A minibinder against a cystathionine beta-synthase core domain protein

The target is a cystathionine beta-synthase core domain protein from Pirellulaceae, possibly a single domain of the full protein. Its site is formed by helices and an adjoining loop, and mixes nonpolar side chains with charged ones. The binder is an 81-residue helical miniprotein that meets the site with its first and third helices.

Target sequence: MTTFAKGDEAVEAWMSTSISAVDREATVRDVLELMKSKNVSSIPVVDSEGNVVGIVTRGDLANVVLSTDQILDSDYPHFEDCLWAVELIQRRFGTDKVTEVMSENVALVHPETTMNDAAKQMADDGFHHLAVTKNKKLLGMLSASDFVRLVAGGSGGKDAGA

Starting binder sequence: SEEIRRKYERLIHIAKFFRDHYSQHGPPQFAARIIRNYNDIINAARDLIRAIPSMSDIDLYVEYAFLRLDIVKAVEFSESL

Co-folded model of the target and the binder:
């Protein structure tokens, strides 16, 4: 196990608490808007009780582009064809649910879990994001960038820079 | 990377069509805002084309998805007038 100077600190001290989450009824459009506006790499999906049911990553969104790219690959030489293409995209973004594109295999940790143990879980299981939960409720998100901050000697948790 | 360049170039082409159409056929008091909305998309796409050698494929496809959303939003605004 790799030990860092602050590796015994709890994940709650390093996690992002400004959580940009969506519910199960959210659309692909909602996720795209949130990910862009908040400049985040992942968005947890929660149920009506606040329990984590999935996660959407940048890789998941890249796959959406690949799966829908054929809509815009056609040659649209006239304005009406371009308008039709955008309306088709708008329909897909506005009706496709986040649950159709999300990863359901979400790694969870308790807020008291140490950064060392979280790092081991991410490394051993191949996860790049952990949802921090207590009593089924999402409290925060931990990502590989939080470990970069820890190694670089940054401050923990809620005082981390923007 | 030539594939993603073509996608960005097509997106620019579509944005130019919408810009020219809505600025010409929409209310004159909104023409400058209409032109700005589409020019912002066009310029962002051109910047991303120049950045292709320095960006990962995942990031390029994600940014393309964001620009597709931007076009939809610009069309929604133009149609609301």
């Amino acid at each position: 196990m790799t030990t860092f100077a602050k590796g015994d600190e709890a994940v709650e001290a390093w996690m992002s608490t400004s959580i940009s989450a969506v519910d199960r009824e959210a659309t692909v459009r909602d996720v795209l808007e949130l990910m862009k506006s908040k400049n985040v790499s992942s968005i947890p999906v929660v149920d009506s009780e606040g329990n984590v049911v999935g996660i959407v990553t940048r890789g998941d969104l890249a796959n959406v582009v690949l799966s829908t790219d054929q809509i815009l690959d056609s040659d649209y030489p006239h304005f009406e064809d371009c308008l039709w293409a955008v309306e088709l995209i708008q329909r897909r973004f506005g009706t496709d649910k986040v649950t159709e594109v999300m990863s359901e295999n979400v790694a969870l940790v308790h807020p008291e879990t140490t950064m060392n143990d979280a790092a081991k879980q991410m490394a051993d299981d191949g996860f790049h994001h952990l949802a921090v939960t207590k009593n089924k409720k999402l409290l925060g998100m931990l990502s590989a960038s939080d470990f970069v901050r820890l190694v670089a000697g940054g401050s923990g948790g809620k005082d981390a820079g923007a | 990377s030539e594939e993603i360049r073509r996608k960005y170039e097509r997106l620019i082409h579509i944005a130019k069509f919408f810009r020219d159409h809505y600025s010409q056929h929409g209310p004159p008091q909104f023409a400058a805002r209409i032109i700005r909305n589409y020019n912002d998309i066009i310029n962002a796409a051109r910047d991303l084309i120049r950045a292709i050698p320095s960006m990962s494929d995942i990031d390029l496809y994600v940014e393309y998805a964001f620009l597709r959303l931007d076009i939809v939003k610009a069309v929604e605004f133009s149609e609301s007038l």

All structures and binding outcomes here come from prediction, not measurement. Each variant is made from and compared with the current lead, the best design up to that point.

Phe17Glu is expected to improve binding. In the binder's first helix, Phe17 lies against target Pro77, His78 and Cys82, whereas glutamate keeps only the Cys82 contact. The contacts do not explain the gain, although a bulky ring may fit poorly beside this loop. The variant becomes the current lead.

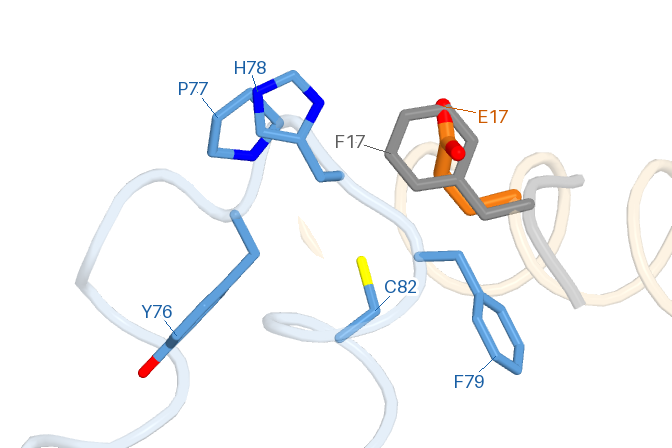
Phe17Glu beside target Pro77, His78 and Cys82, with the old side chain gray, the new one orange and the target's residues blue. In every panel, a dashed line is a polar contact in that particular model; the discussion ignores those that don't recur across predictions.

Glu17Val + Glu63Lys leaves predicted binding level with the current lead. Valine retains target Cys82 and adds Phe79, while binder position 63 gives up a marginal contact with target Arg58. Unless the edits offset each other, position 17 does not seem to need a negative charge. Neither edit is kept.

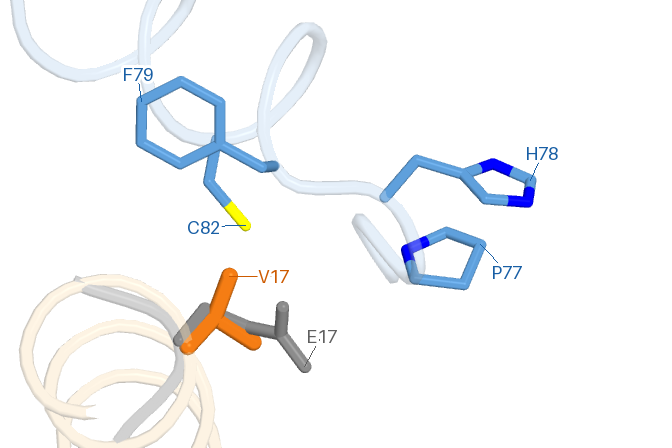
Glu17Val near target Pro77, His78, Phe79 and Cys82.

For Asp70Leu + Glu76Asp, computed affinity falls sharply. Both positions lie in the binder's third helix. Leucine cannot replace the salt bridge from Asp70 to target Lys36, and aspartate, one methylene shorter than Glu76, loses the bridge to target Arg29. A new bridge from binder Lys73 to target Glu33 evidently does not compensate, and the lead stands.

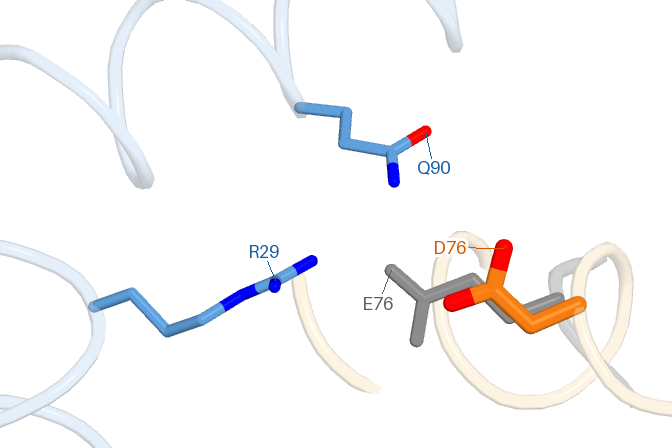
Glu76Asp with target Arg29 and Gln90.

The Leu11Phe + Asp70Leu variant is predicted to be a weaker binder than the current lead. Binder position 11 makes no lasting target contact with either side chain, while position 70 again loses its bridge to target Lys36. The missing charge pair is the likelier cause, though it is not tested alone. Both edits are dropped.

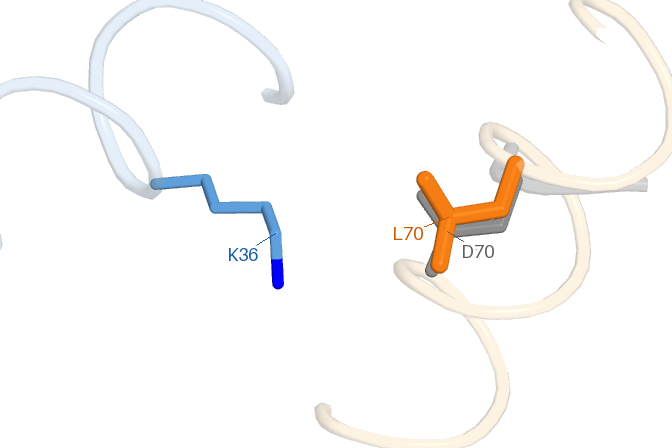
Asp70Leu with target Lys36.

Glu17Phe + Tyr61His is modelled to bind less tightly than the current lead. In the binder's third helix, histidine touches the same nonpolar target residues as tyrosine: Ala62, Val65 and Leu66. The restored Phe17 regains target Pro77 but reverses a favorable edit, so histidine cannot be assigned the loss. The lead is unchanged.

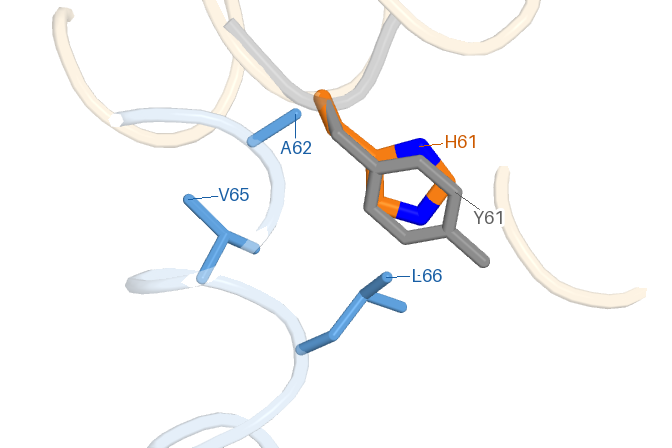
Tyr61His against target Ala62, Val65 and Leu66.

Glu17Phe + Tyr61Val destabilizes the modelled complex. Valine also preserves the contacts with target Ala62, Val65 and Leu66, and binder Phe17 now meets target Phe79 and Cys82. The return of phenylalanine could again account for the decline, leaving the effect of valine uncertain. The variant is set aside.

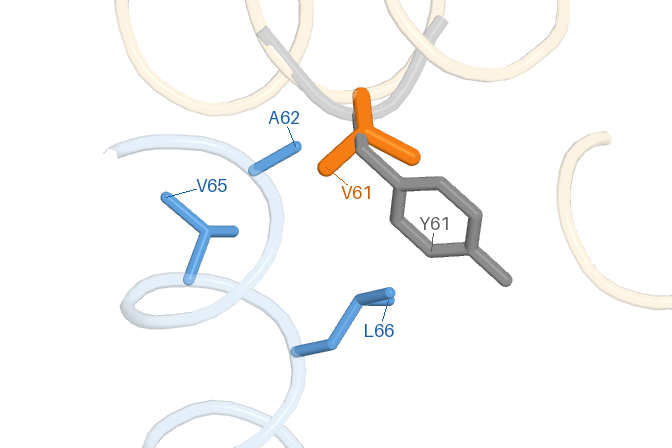
Tyr61Val against target Ala62, Val65 and Leu66.

Tyr61Leu + Glu79Gln is expected to strengthen binding. Leucine rests on target Ala62 and Leu66, a nonpolar patch that may suit an aliphatic side chain better than a large phenol. Binder position 79 only grazes target Leu83 and, as glutamine, Glu87; removing its charge could ease repulsion from that acid. Either edit may be responsible, and both enter the current lead.

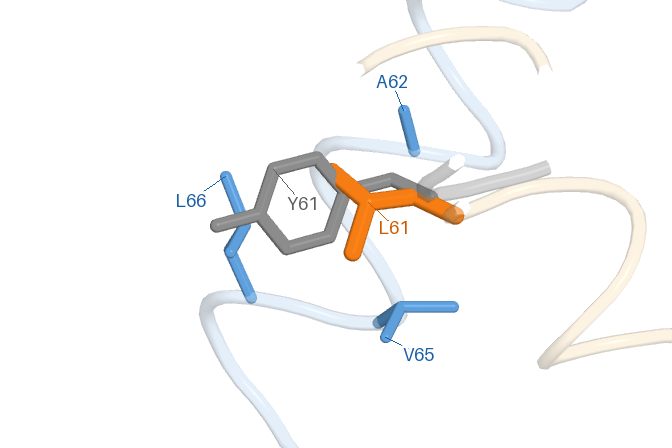
Tyr61Leu with target Ala62, Val65 and Leu66.

Arg68Pro sends predicted binding far below that of the current lead. The binder's arginine hydrogen-bonds to target Thr68 and leans on Phe93. Proline touches target Ile89 and Phe93 but loses the hydrogen bond, and the neighboring binder residues Phe66 and Leu69 shed contacts. Proline lacks a backbone amide hydrogen and probably distorts the third helix. It is not kept.

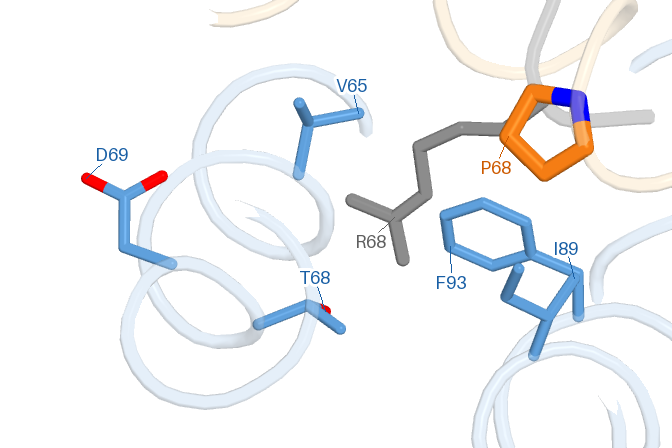
Arg68Pro near target Thr68, Ile89 and Phe93.

With Tyr64Gly + Arg68Gly, computed affinity is about the same. Binder position 64 loses its contact with target Val65 and its hydrogen bond to Asp69, while position 68 lets go of target Thr68 and Phe93. These side chains appear dispensable, though new contacts from binder Arg10 may compensate. This suggests that proline's penalty comes from the backbone more than from losing arginine. The lead stands.

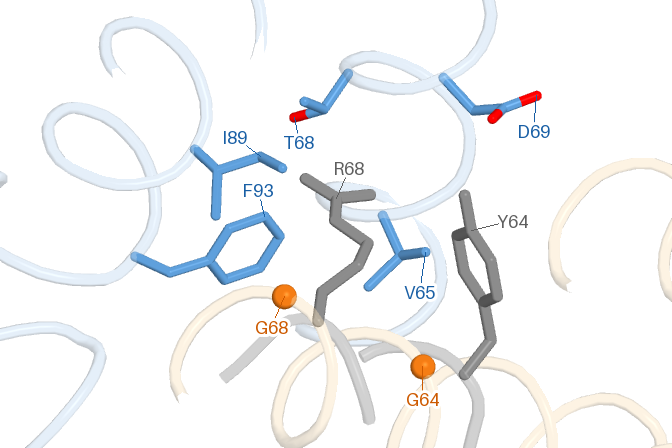
Tyr64Gly + Arg68Gly near target Val65, Thr68, Asp69 and Phe93.

The Leu69Gln variant is predicted to be a weaker binder than the current lead. Binder Leu69 nestles among target Arg29, Leu32, Glu33 and Phe93, and glutamine retains only Arg29. A polar amide is probably a poor match for a pocket lined by nonpolar groups and the carbon stems of charged side chains. Leucine stays.

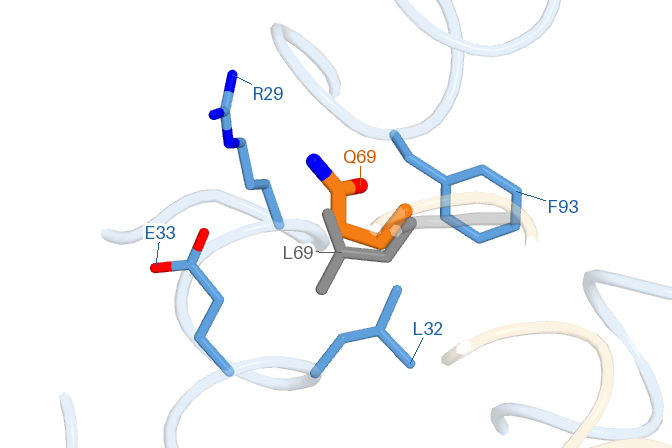
Leu69Gln among target Arg29, Leu32, Glu33 and Phe93.

His21Leu + Phe66Gln is modelled to hold the target less tightly. Binder position 21 touches target Phe79 with either side chain. Binder Phe66 covers target Leu32, Met35 and Lys36, whereas glutamine loses Met35 and gains a hydrogen bond to the Leu32 backbone. That bond may not repay the lost ring packing, although His21Leu could also contribute. Neither edit is retained.

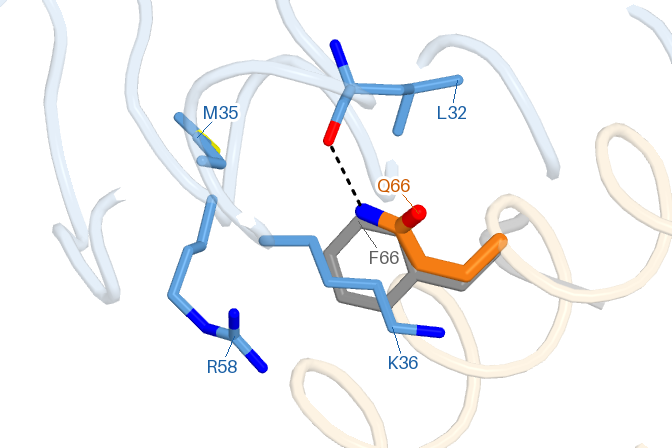
Phe66Gln beside target Leu32, Met35 and Lys36.

Arg10Asn leaves the stability of the modelled complex essentially unchanged. In the binder's first helix, a salt bridge to target Asp73 gives way to a hydrogen bond with the backbone of target Leu72. One polar contact may substitute for the other along this loop, so a salt bridge need not be essential. The current lead keeps arginine.

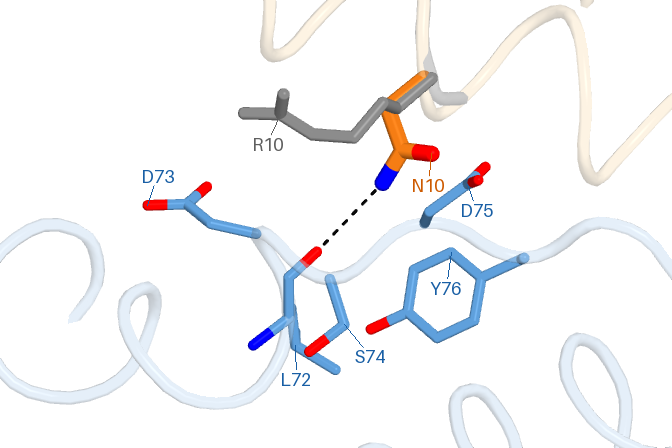
Arg10Asn alongside target Leu72, Asp73, Ser74, Asp75 and Tyr76.

Phe66His + Glu76Asp is expected to weaken binding. Histidine, like glutamine at binder position 66, fails to keep target Met35. The shortened acid at position 76 loses both the bridge to target Arg29 and a hydrogen bond to Gln90, and binder Asp70 also parts from target Lys36. Lost packing and lost charge pairing are both plausible causes, and the variant is dropped.

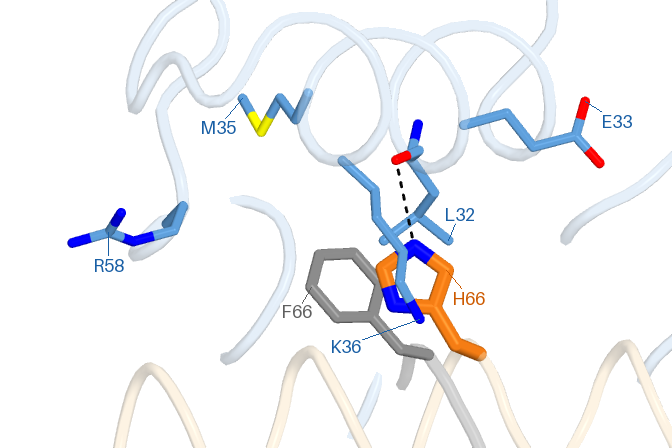
Phe66His beside target Leu32, Met35 and Lys36.

Phe18Leu + Ala51Arg raises predicted binding above that of the current lead. In the first helix, leucine keeps phenylalanine's contacts with target Phe79, Cys82 and Leu83 but gives up Val86. Position 51, in the binder's second helix, has no lasting target contact before or after. Elsewhere, binder Val72 reaches target Ile89, and binder Gln79 hydrogen-bonds to target Glu87. Both edits are carried forward.

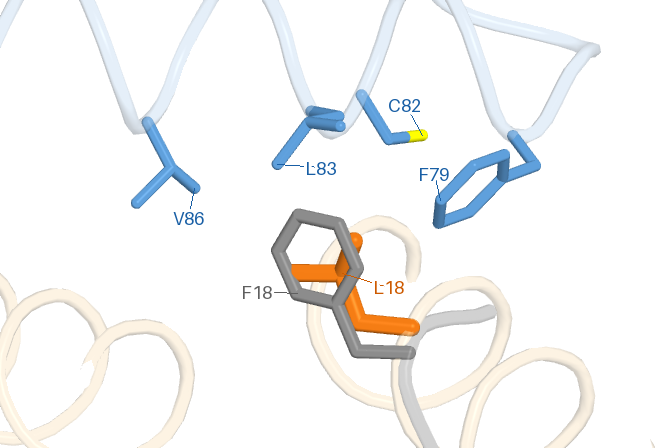
Phe18Leu with target Phe79, Cys82, Leu83 and Val86.

For Leu18Phe, computed affinity goes down. The ring regains target Val86, but the bond from binder Gln79 to target Glu87 disappears. Because binder Arg51 remains, this reversal isolates position 18 and favors leucine, which stays in the lead. The smaller side chain may let the neighboring helix settle better against the target.

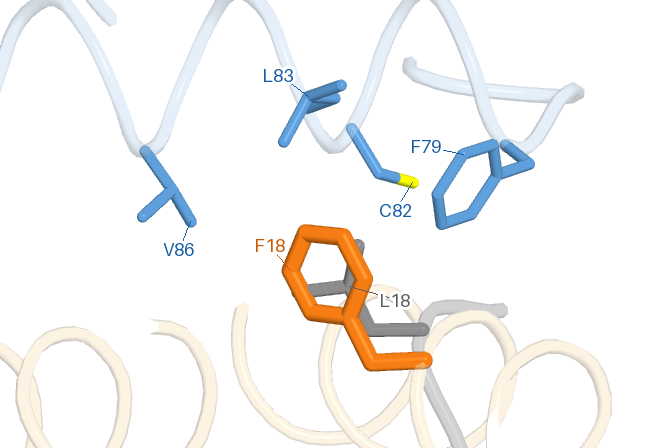
Leu18Phe with target Phe79, Cys82, Leu83 and Val86.

The Tyr64Phe + Leu69Phe variant is predicted to be a weaker binder than the current lead. Binder Phe64 keeps target Val65 and adds Leu72, while binder Phe69 touches the same residues as leucine. These contacts do not explain the loss. The ring at position 69 may crowd its pocket, and binder Lys73 now sits near the like charge of target Lys36. Neither edit is kept.

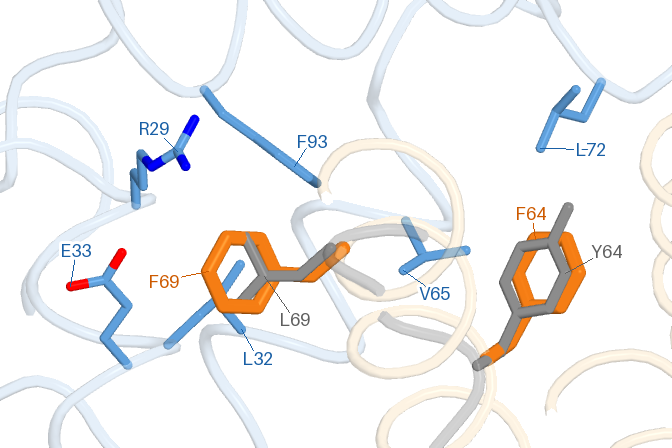
Tyr64Phe + Leu69Phe with target Arg29, Leu32, Glu33, Val65, Leu72 and Phe93.

Leu18Val + Arg51Ala is modelled to bind about as tightly as the current lead. Valine holds target Phe79 and Cys82 but loses Leu83, and binder position 51 still makes no lasting contact. A modest aliphatic side chain thus seems sufficient at position 18, with no evident need for Arg51. The lead is unchanged.

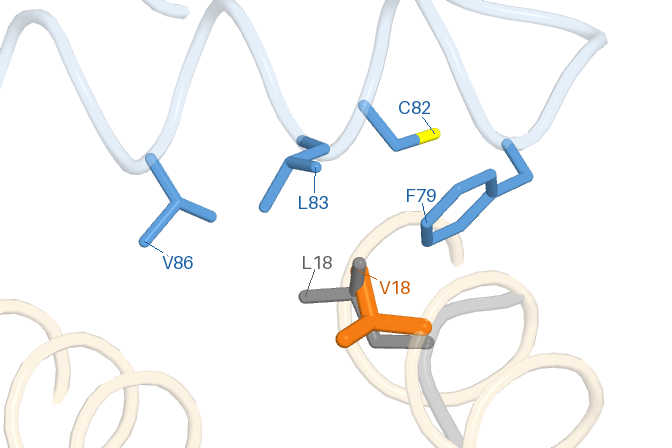
Leu18Val with target Phe79, Cys82, Leu83 and Val86.

The best design overall carries Phe17Glu + Phe18Leu + Ala51Arg + Tyr61Leu + Glu79Gln. It is predicted to bind far better than the starting design, and its interface is modelled with confidence.

Final binder sequence: SEEIRRKYERLIHIAKELRDHYSQHGPPQFAARIIRNYNDIINAARDLIRRIPSMSDIDLLVEYAFLRLDIVKAVEFSQSL

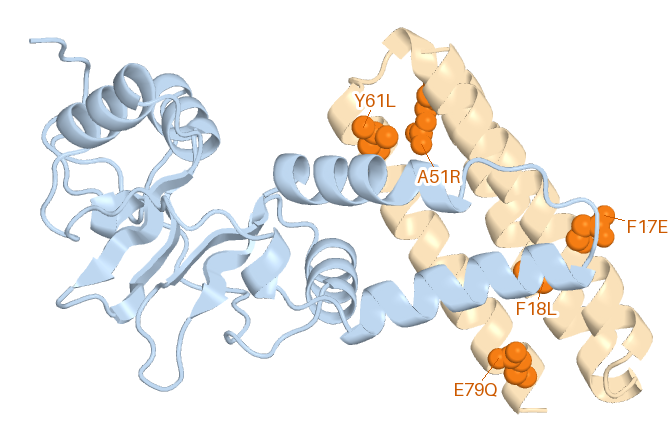
The whole final complex, with the target pale blue, the binder pale orange and the side chains that differ from the start as orange spheres.

Against this target, the predictions favor an unbroken third helix that combines nonpolar packing with well-placed acids. Binder Leu69 is the best-supported anchor, fitting beside target Leu32 and Phe93. Paired edits also point to binder Phe66 over target Met35, and to binder Asp70 and the full-length Glu76 opposite target Lys36 and Arg29. Leucine at binder position 61 and neutral glutamine at 79 are favored together.

On the binder's first helix, the predictions prefer leucine or valine at position 18, against target Phe79 and Cys82, and glutamate or valine at 17. The side chains at binder positions 10, 64 and 68 appear more forgiving despite their contacts. The choices to avoid are phenylalanine at 17 or 18, proline at 68 and glutamine at 69, and, less certainly, a polar residue at 66, an aromatic ring at 69, loss of the acid at 70 or a shorter acid at 76.